Researcher: How does this nanobody sit on its target, a carrier domain-containing protein from a Myxococcales bacterium?

Target sequence: MNHTAEHIERLLLKEIADVCPELSASELRVDASLTADLGLDSLCLTSLFSMIKREIGAIELSSWFIRASNSGIDTIASLAEHLACAAQRRAA

Starting nanobody: QVQLQESGGGLEQAGDSLRLSCAASGLTDRIYRLGWFRQAPGKEREFVAYIYPSTGNTYYTNSVKGRFTISRDNAKNTVYLQMNSLKPEDTAVYYCARIVLRLGATLVSSADYWGQGTQVTVSS

Modelled complex:
């Protein structure tokens, strides 16, 4: 049981900083929207989602992303909660 | 602006229970973590528990697991800390905080709004 939402938030923050080095440390807060605040393009999003599949697991992200971005809650924290929840279901 | 106000502190005997409340106002529609921290005399502020208001996911520091329960009432924007089986080492000022984790930061350093604190004293 080592994939808490906090642990995943830390992984996401680090990965986003790595794949989008133009972002400043002050922008990398877990309440930042991937699209509206951080402005991640398709290349950055693809790299981020690939890391998620490699490090956390093959978790369904497309439907989450569509709902979250349409509602304006596509934040790092929201993604981390989605991943933590999905990882727990898969561990059964 | 975000405001957090704790209540419910007091003097209790070891083994007793106490429930703290944290009333929050000015919160946005973004997902965030609310939590409890405590500071004993002469010690640094330490993490106790947090909850995500939107999902109810929780996490506790080891010394309170099984004794303390964090919960929420989203309709009232209020978070509770139910403190059972109190011990003298639980004596501290308890603070409510909003936690927005940042790259390379601890939970304490990621708290961007704090309440004023409520004293909990547990005598043996």
């Amino acid at each position: 049981m080592n994939h808490t939402a906090e642990h995943i938030e830390r992984l996401l923050l680090k990965e986003i900083a790595d794949v989008c080095p133009e972002l400043s440390a002050s922008e990398l807060r877990v309440d930042a929207s991937l699209t509206a605040d951080l402005g991640l393009d398709s290349l950055c999003l693809t790299s981020l989602f690939s890391m998620i599949k490699r490090e956390i697991g093959a978790i369904e992200l497309s439907s989450w992303f569509i709902r979250a971005s349409n509602s304006g809650i596509d934040t790092i924290a929201s993604l981390a909660e989605h991943l933590a929840c999905a990882a727990q279901r898969r561990a059964a | 602006q975000v405001q957090l106000q704790e209540s419910g502190g007091g003097l209790e005997q070891a083994g007793d229970s106490l429930r703290l409340s944290c009333a929050a106002s000015g919160l946005t529609d973004r997902i965030y973590r609310l939590g409890w921290f405590r500071q004993a005399p002469g010690k640094e502020r330490e993490f106790v528990a947090y909850i995500y208001p939107s999902t109810g996911n929780t996490y506790y520091t080891n010394s309170v697991k099984g004794r303390f329960t964090i919960s929420r009432d989203n309709a009232k924007n209020t978070v509770y800390l139910q403190m059972n089986s109190l011990k003298p080492e639980d004596t501290a000022v308890y603070y409510c905080a909003r936690i927005v984790l940042r790259l390379g930061a601890t939970l304490v350093s990621s708290a961007d709004y704090w309440g004023q604190g409520t004293q909990v004293t547990v005598s043996s």

Modeller: Every structure and binding outcome here comes from computation, not measurement. Numbering is sequential along each chain, with no antibody scheme. In CDR3, L101 and L103 rest against target L13 and form backbone hydrogen bonds with target V30 and L28, respectively. In CDR1, R30 and R33 make salt bridges to target D37 and E9. In CDR2, Y52 hydrogen-bonds to target E9, and S54 and T55 to target E81.

Researcher: Take L101F. Besides its backbone bond, this leucine touches target R10, L13 and V30.

Modeller: That is predicted to be severely damaging. The model no longer places the nanobody with confidence. Phenylalanine is also hydrophobic, but its rigid ring may not fit where a branched leucine does.

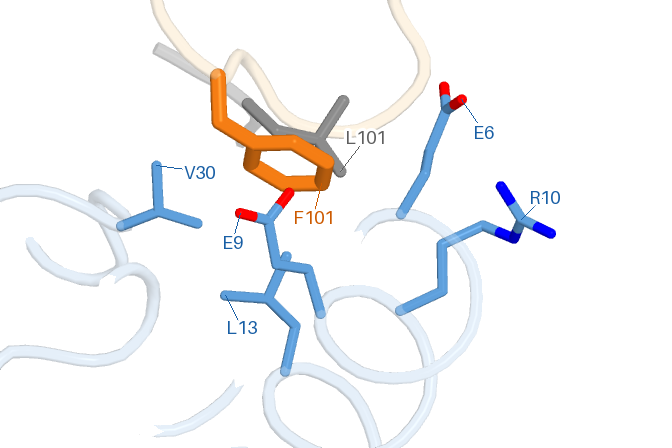
L101F beside target E6, E9, R10, L13 and V30, with the old side chain gray, the new one orange and target residues blue. Dashes in these pictures mark polar contacts in a single prediction; the description keeps to bonds found in a majority of the models.

Researcher: What about T55S+A105D+T106S? T55 leans on target E81 as well as bonding to it. In CDR3, the A105 backbone hydrogen-bonds to target R10, which T106 only grazes.

Modeller: The candidate is predicted to be tolerated, with no real gain, so the parent, our best design so far, stays. Serine retains the hydroxyl and the bond to target E81, though the packing goes. Positions 105 and 106 meet target R10 as before, while binder V100 loses touch with target R29. Preserved hydrogen bonds may explain the small effect.

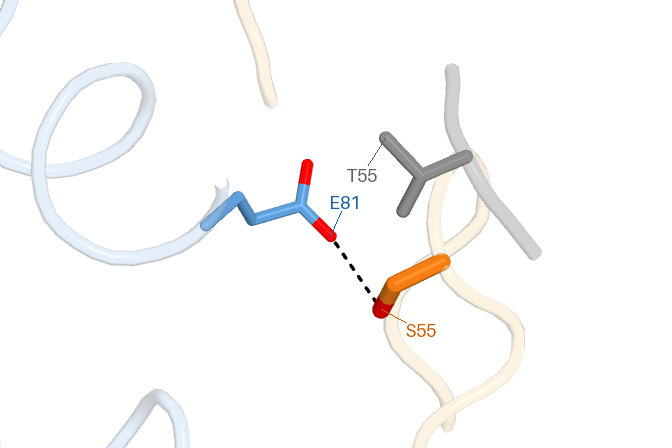
T55S with target E81.

Researcher: And P53L+A105D+T106S? The same pair near target R10 comes with a substitution at a CDR2 proline that has no lasting target contact.

Modeller: This is predicted to improve binding, and it becomes the parent. L53 makes no stable contact either, and D105 keeps the backbone bond. Binder Y32 now meets target A77, while T55 loses its packing on target E81 and D112 its salt bridge to target R29. Removing proline might let CDR2 settle differently, but P53L is never tested alone, so the credit stays shared.

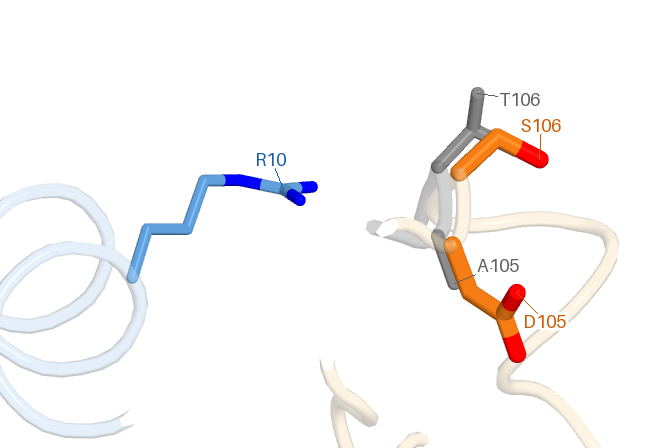
A105D+T106S with target R10.

Researcher: In this parent, T55 only brushes target E81. What does T55D do?

Modeller: It is predicted to impair binding greatly. The aspartate finds no lasting partner. Some contacts appear elsewhere, including a bond from binder Y52 to target E81, but CDR3 loses those from L103 to target K14 and D105 to target R10. A negative charge near a target glutamate is plausibly worse than the neutral hydroxyl of threonine or serine.

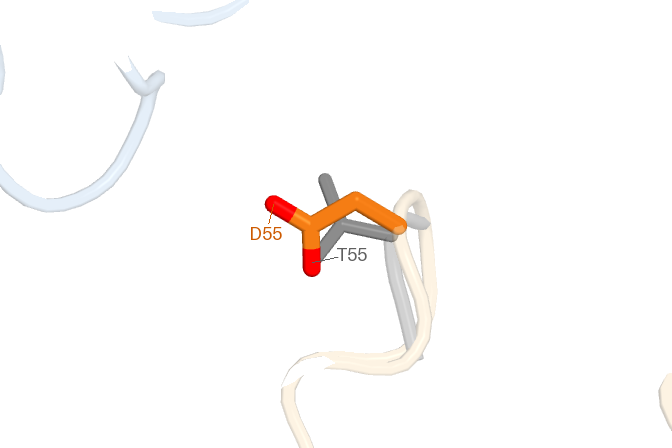
T55D, with the old binder laid onto the new pose and no target residue close enough to draw.

Researcher: Consider Y52R. The tyrosine lies against target A5 and E81, and hydrogen-bonds to target E9 and the E6 backbone.

Modeller: The candidate is predicted to bind far more weakly, with no reliable pose. Arginine would seem to suit these glutamates, but charge probably cannot replace a flat ring that packs while positioning a hydroxyl.

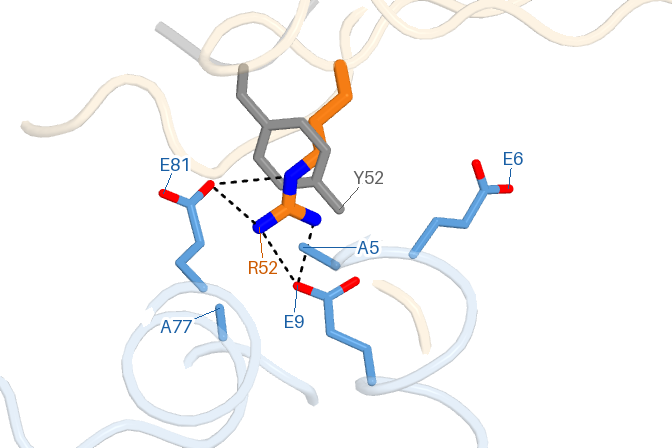
Y52R among target A5, E6, E9, A77 and E81.

Researcher: How about L101Y+R102W? L101 now sits among target E6, E9, R10 and V30. R102 lies against target R29, positive beside positive.

Modeller: Together they are predicted to be highly damaging, and the binding position becomes uncertain. Crowding by two large rings could outweigh any relief from charge repulsion, though their effects cannot be separated.

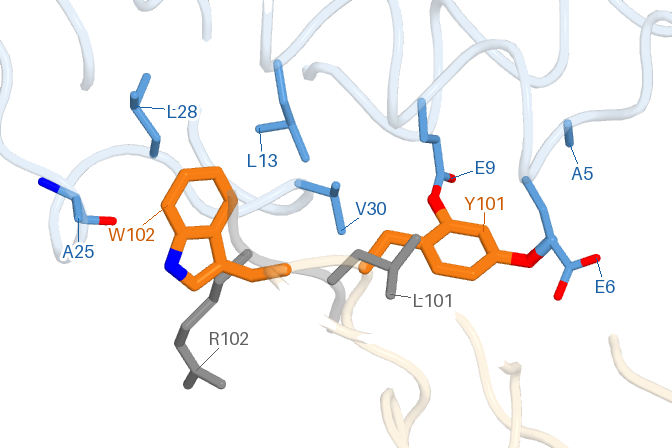
L101Y+R102W near target E6, E9, L13, L28 and V30.

Researcher: And L101W+R102W, replacing the same leucine by target V30 and arginine by target R29?

Modeller: This too is predicted to impair binding severely, leaving no convincing pose. Tryptophan is bulkier still, so the result fits limited room at 101 without isolating it.

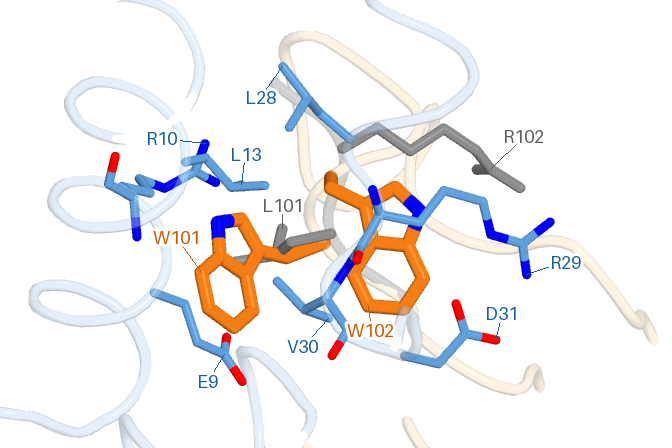
L101W+R102W, laid onto the parent's pose, near target R10, L13, R29 and V30.

Researcher: What happens with R102Y alone, at that contact with target R29?

Modeller: It is predicted to bind much more weakly, and no dependable placement emerges. Removing the like charge is therefore not enough. Arginine's long, flexible chain may lie along target R29 in a way a ring cannot.

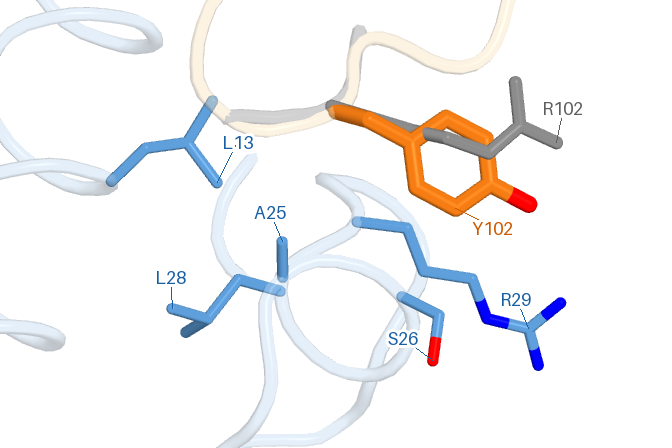
R102Y near target L13, A25, S26, L28 and R29.

Researcher: Take Y32L+S54G+L101T. Y32 touches target D31 and A77, S54 bonds to target E81, and L101 nestles against target V30 and its neighbours.

Modeller: The combination is predicted to be very damaging. The model cannot settle on a complex. All three loops give something up: a ring, a hydroxyl and some hydrophobic reach. Any of these losses could be responsible.

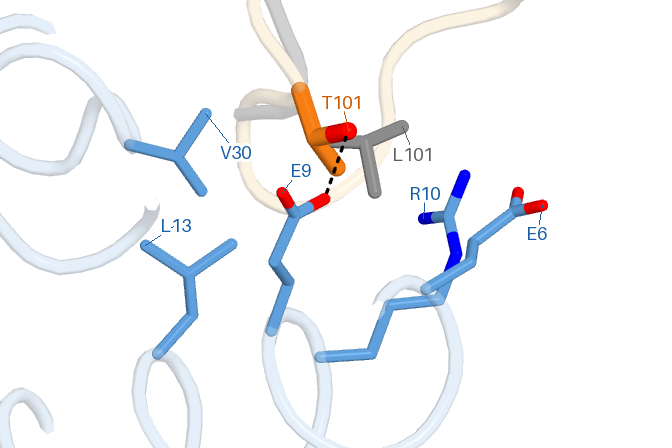
L101T among target E6, E9, R10, L13 and V30.

Researcher: What of G56D+N57S? Neither CDR2 residue has a persistent target contact.

Modeller: The pair is predicted to be advantageous and is carried into the parent. Neither new residue engages the target, though binder R30 gains packing on target T75. An effect on loop shape is possible, but the contacts do not explain the gain.

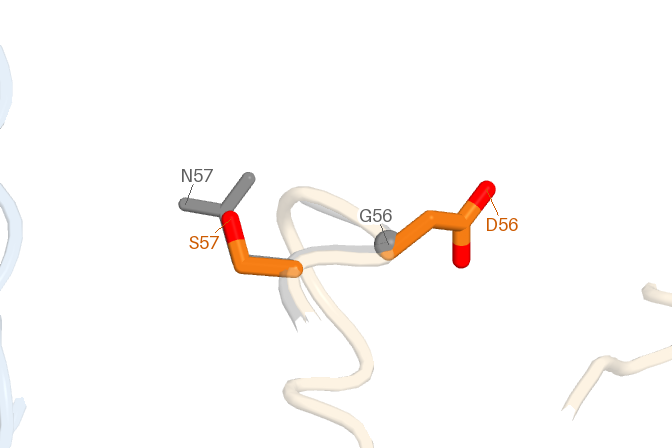
G56D+N57S, with no target residue close enough to draw.

Researcher: Consider R33S+L101P. R33 makes salt bridges to target E6 and E9, and L101 has its packing and backbone bond with target V30.

Modeller: A large impairment of binding is predicted, with no trustworthy pose. Serine cannot form salt bridges, and proline lacks the backbone amide hydrogen and restricts the loop. Either might be enough.

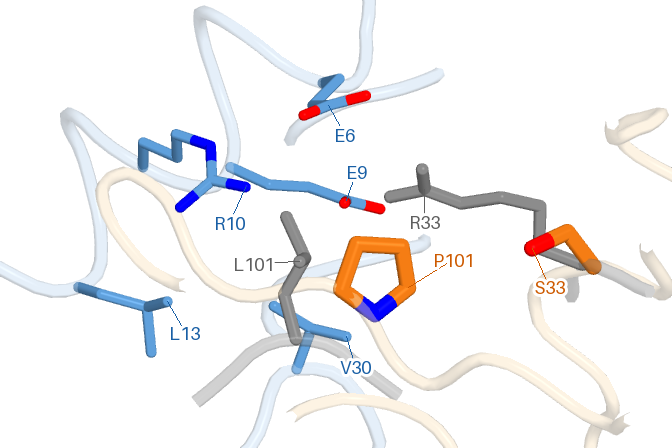
R33S+L101P, laid onto the parent's pose, near target E6, E9, R10, L13 and V30.

Researcher: And Y52R+L101R+D112N? Y52 engages target A5, E6 and E9, L101 sits against target V30, and D112 in CDR3 currently has no stable partner on the target.

Modeller: This candidate is predicted to bind far more weakly, and its placement is unresolved. Y52R already has that effect in an earlier parent. Arginine at 101 would also bring positive charge near target R10, but its share, like that of D112N, is unknown.

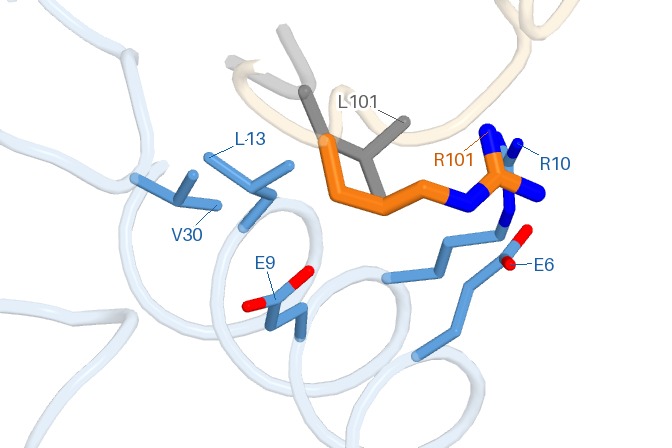
L101R, laid onto the parent's pose, among target E6, E9, R10, L13 and V30.

Researcher: What about R102H, putting a smaller, mostly neutral ring where arginine meets target R29?

Modeller: It is predicted to be strongly damaging. Again the model finds no secure pose. As with tyrosine, arginine's reach and flexibility may be worth more than the repulsion costs.

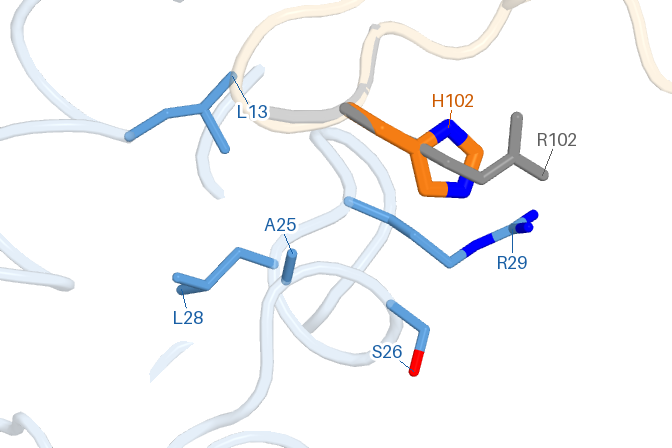
R102H near target L13, A25, S26, L28 and R29.

Researcher: Take Y52K+L103M. Y52 holds target A5, E6 and E9, while L103 touches target L13, K14 and L28 and shares a backbone bond with the last.

Modeller: The pair is predicted to impair binding heavily, without a well-defined complex. Lysine lacks tyrosine's ring and hydroxyl, which may suffice to explain it. Methionine is a milder substitution, but cannot be judged separately.

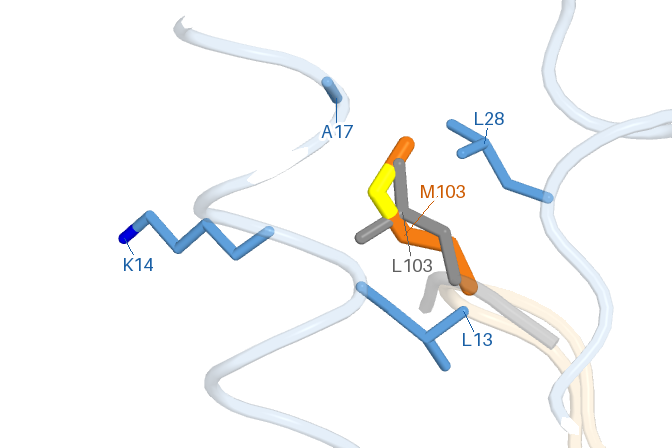
L103M beside target L13, K14, A17 and L28.

Researcher: How does Y32N fare? This tyrosine now covers target D31, T75, A77 and S78, and hydrogen-bonds to T75.

Modeller: It is predicted to be tolerated, about level with the parent, which stays. Asparagine still touches target A77 and hydrogen-bonds to target E9 and E81. Binder D112 regains its salt bridge to target R29, while R98 loses one to target D31. The new polar contacts seem to offset the lost ring.

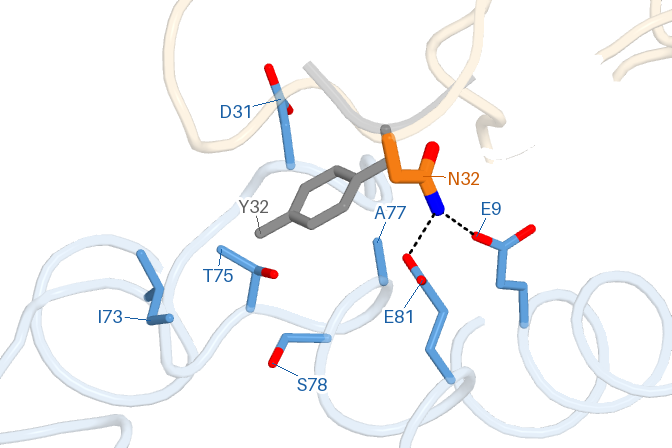
Y32N among target E9, D31, T75, A77, S78 and E81.

Researcher: And D105Y+S106G? D105 bonds to target R10 through its backbone, and S106 has no regular contact.

Modeller: The candidate is predicted to bind much more weakly. Yet the backbone bond survives and G106 just grazes target R10, so the contacts offer little explanation. Losing negative charge near that arginine, or loosening the loop with glycine, might contribute.

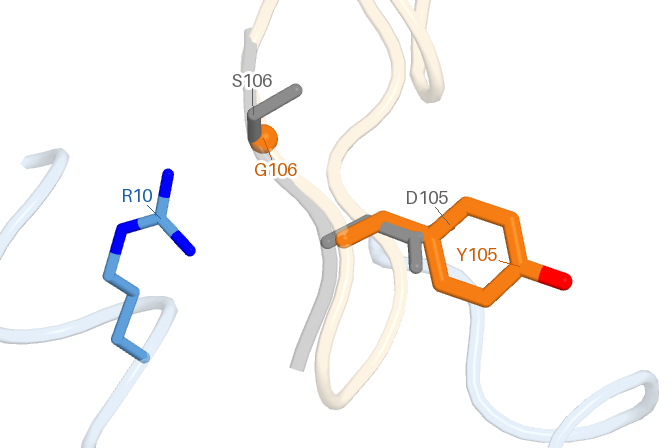
D105Y+S106G with target R10.

Researcher: What does Y52D do, given the tyrosine's packing on target A5 and its bonds to target E6 and E9?

Modeller: It is predicted to be severely damaging. Aspartate hardly reaches target A5 and makes neither bond. Binder R30 also loses its contacts with target D31, G72 and T75. Acidic neighbours probably repel aspartate, but since arginine also fares badly, the missing tyrosine looks like the common cause.

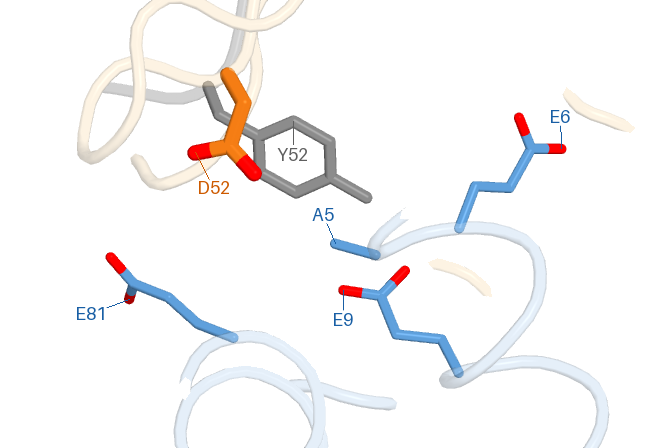
Y52D near target A5, E6, E9 and E81.

Researcher: Consider S110A, at a CDR3 serine with no sustained target contact.

Modeller: That is predicted to improve binding, and it joins the parent. Alanine makes no stable contact either. Binder D112 gains a salt bridge to target R29, and R102 no longer holds its charge so close to that residue. However, R98 loses its bridge to target D31, and L101 its contact with target E6. CDR3 may settle more favorably, but Y32N gives similar charge shifts without a gain, so the cause is uncertain.

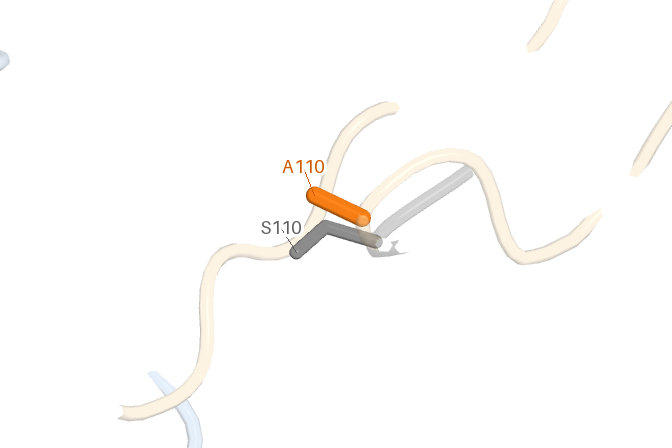
S110A, with no target residue close enough to draw.

Researcher: What about R30S+Y52V+R102E? R30 bridges to target D37, touches target T75 and bonds to the backbones of target D31 and G72. Y52 engages target A5, E6 and E9, and R102 rests on target R29.

Modeller: The set is predicted to impair binding drastically, leaving no credible pose. Glutamate could in principle pair with target R29, but serine and valine give up extensive polar contacts, so its own effect is hidden.

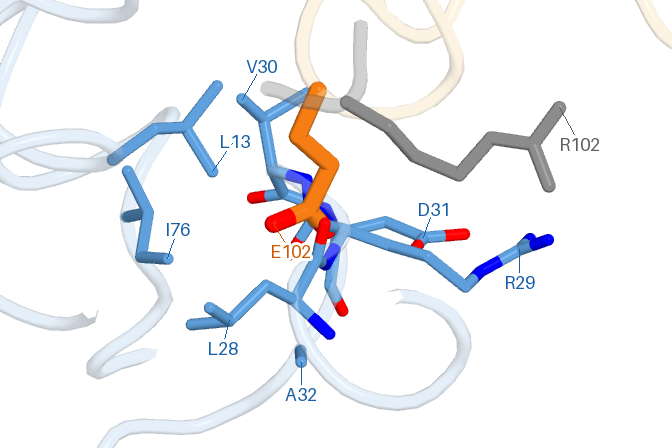
R102E, laid onto the parent's pose, near target L28, R29, V30 and D31.

Researcher: Which design comes out best overall?

Modeller: The one carrying P53L+G56D+N57S+A105D+T106S+S110A. It is predicted to bind far more tightly than the start, with a confidently modelled interface.

Final nanobody: QVQLQESGGGLEQAGDSLRLSCAASGLTDRIYRLGWFRQAPGKEREFVAYIYLSTDSTYYTNSVKGRFTISRDNAKNTVYLQMNSLKPEDTAVYYCARIVLRLGDSLVSAADYWGQGTQVTVSS

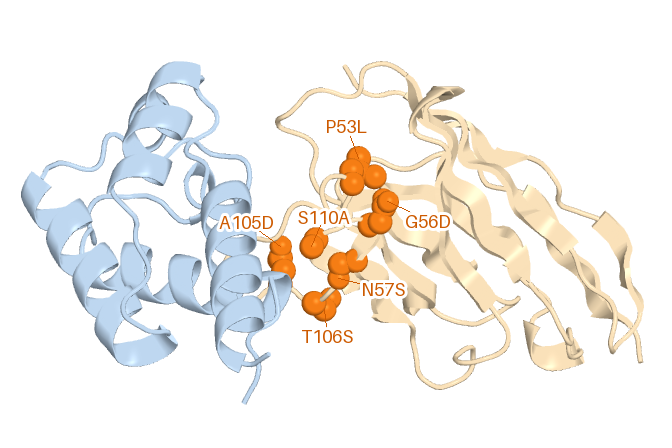
The whole final complex, with the target pale blue, the binder pale orange and side chains that differ from the start as orange spheres.

Researcher: So what does this target want from a binder?

Modeller: The predictions favor leucine at binder position 101, fitted against target R10, L13 and V30 with its backbone bond intact. They favor arginine at 102 along target R29, despite the like charge, and tyrosine at 52, packing on target A5 and bonding to target E6 and E9. Single substitutions support all three.

With less direct evidence, they favor keeping binder R30 and R33 opposite the target's acidic residues, hydrophobic L103 against target L13 and K14, and the S54 hydroxyl by target E81. Position 32 accepts either tyrosine or asparagine.

They disfavor rings at 101 or 102, either charge at 52, aspartate at 55, and D105Y+S106G together. The predicted gains come from loop positions whose side chains make little direct contact, with the central contact residues left in place.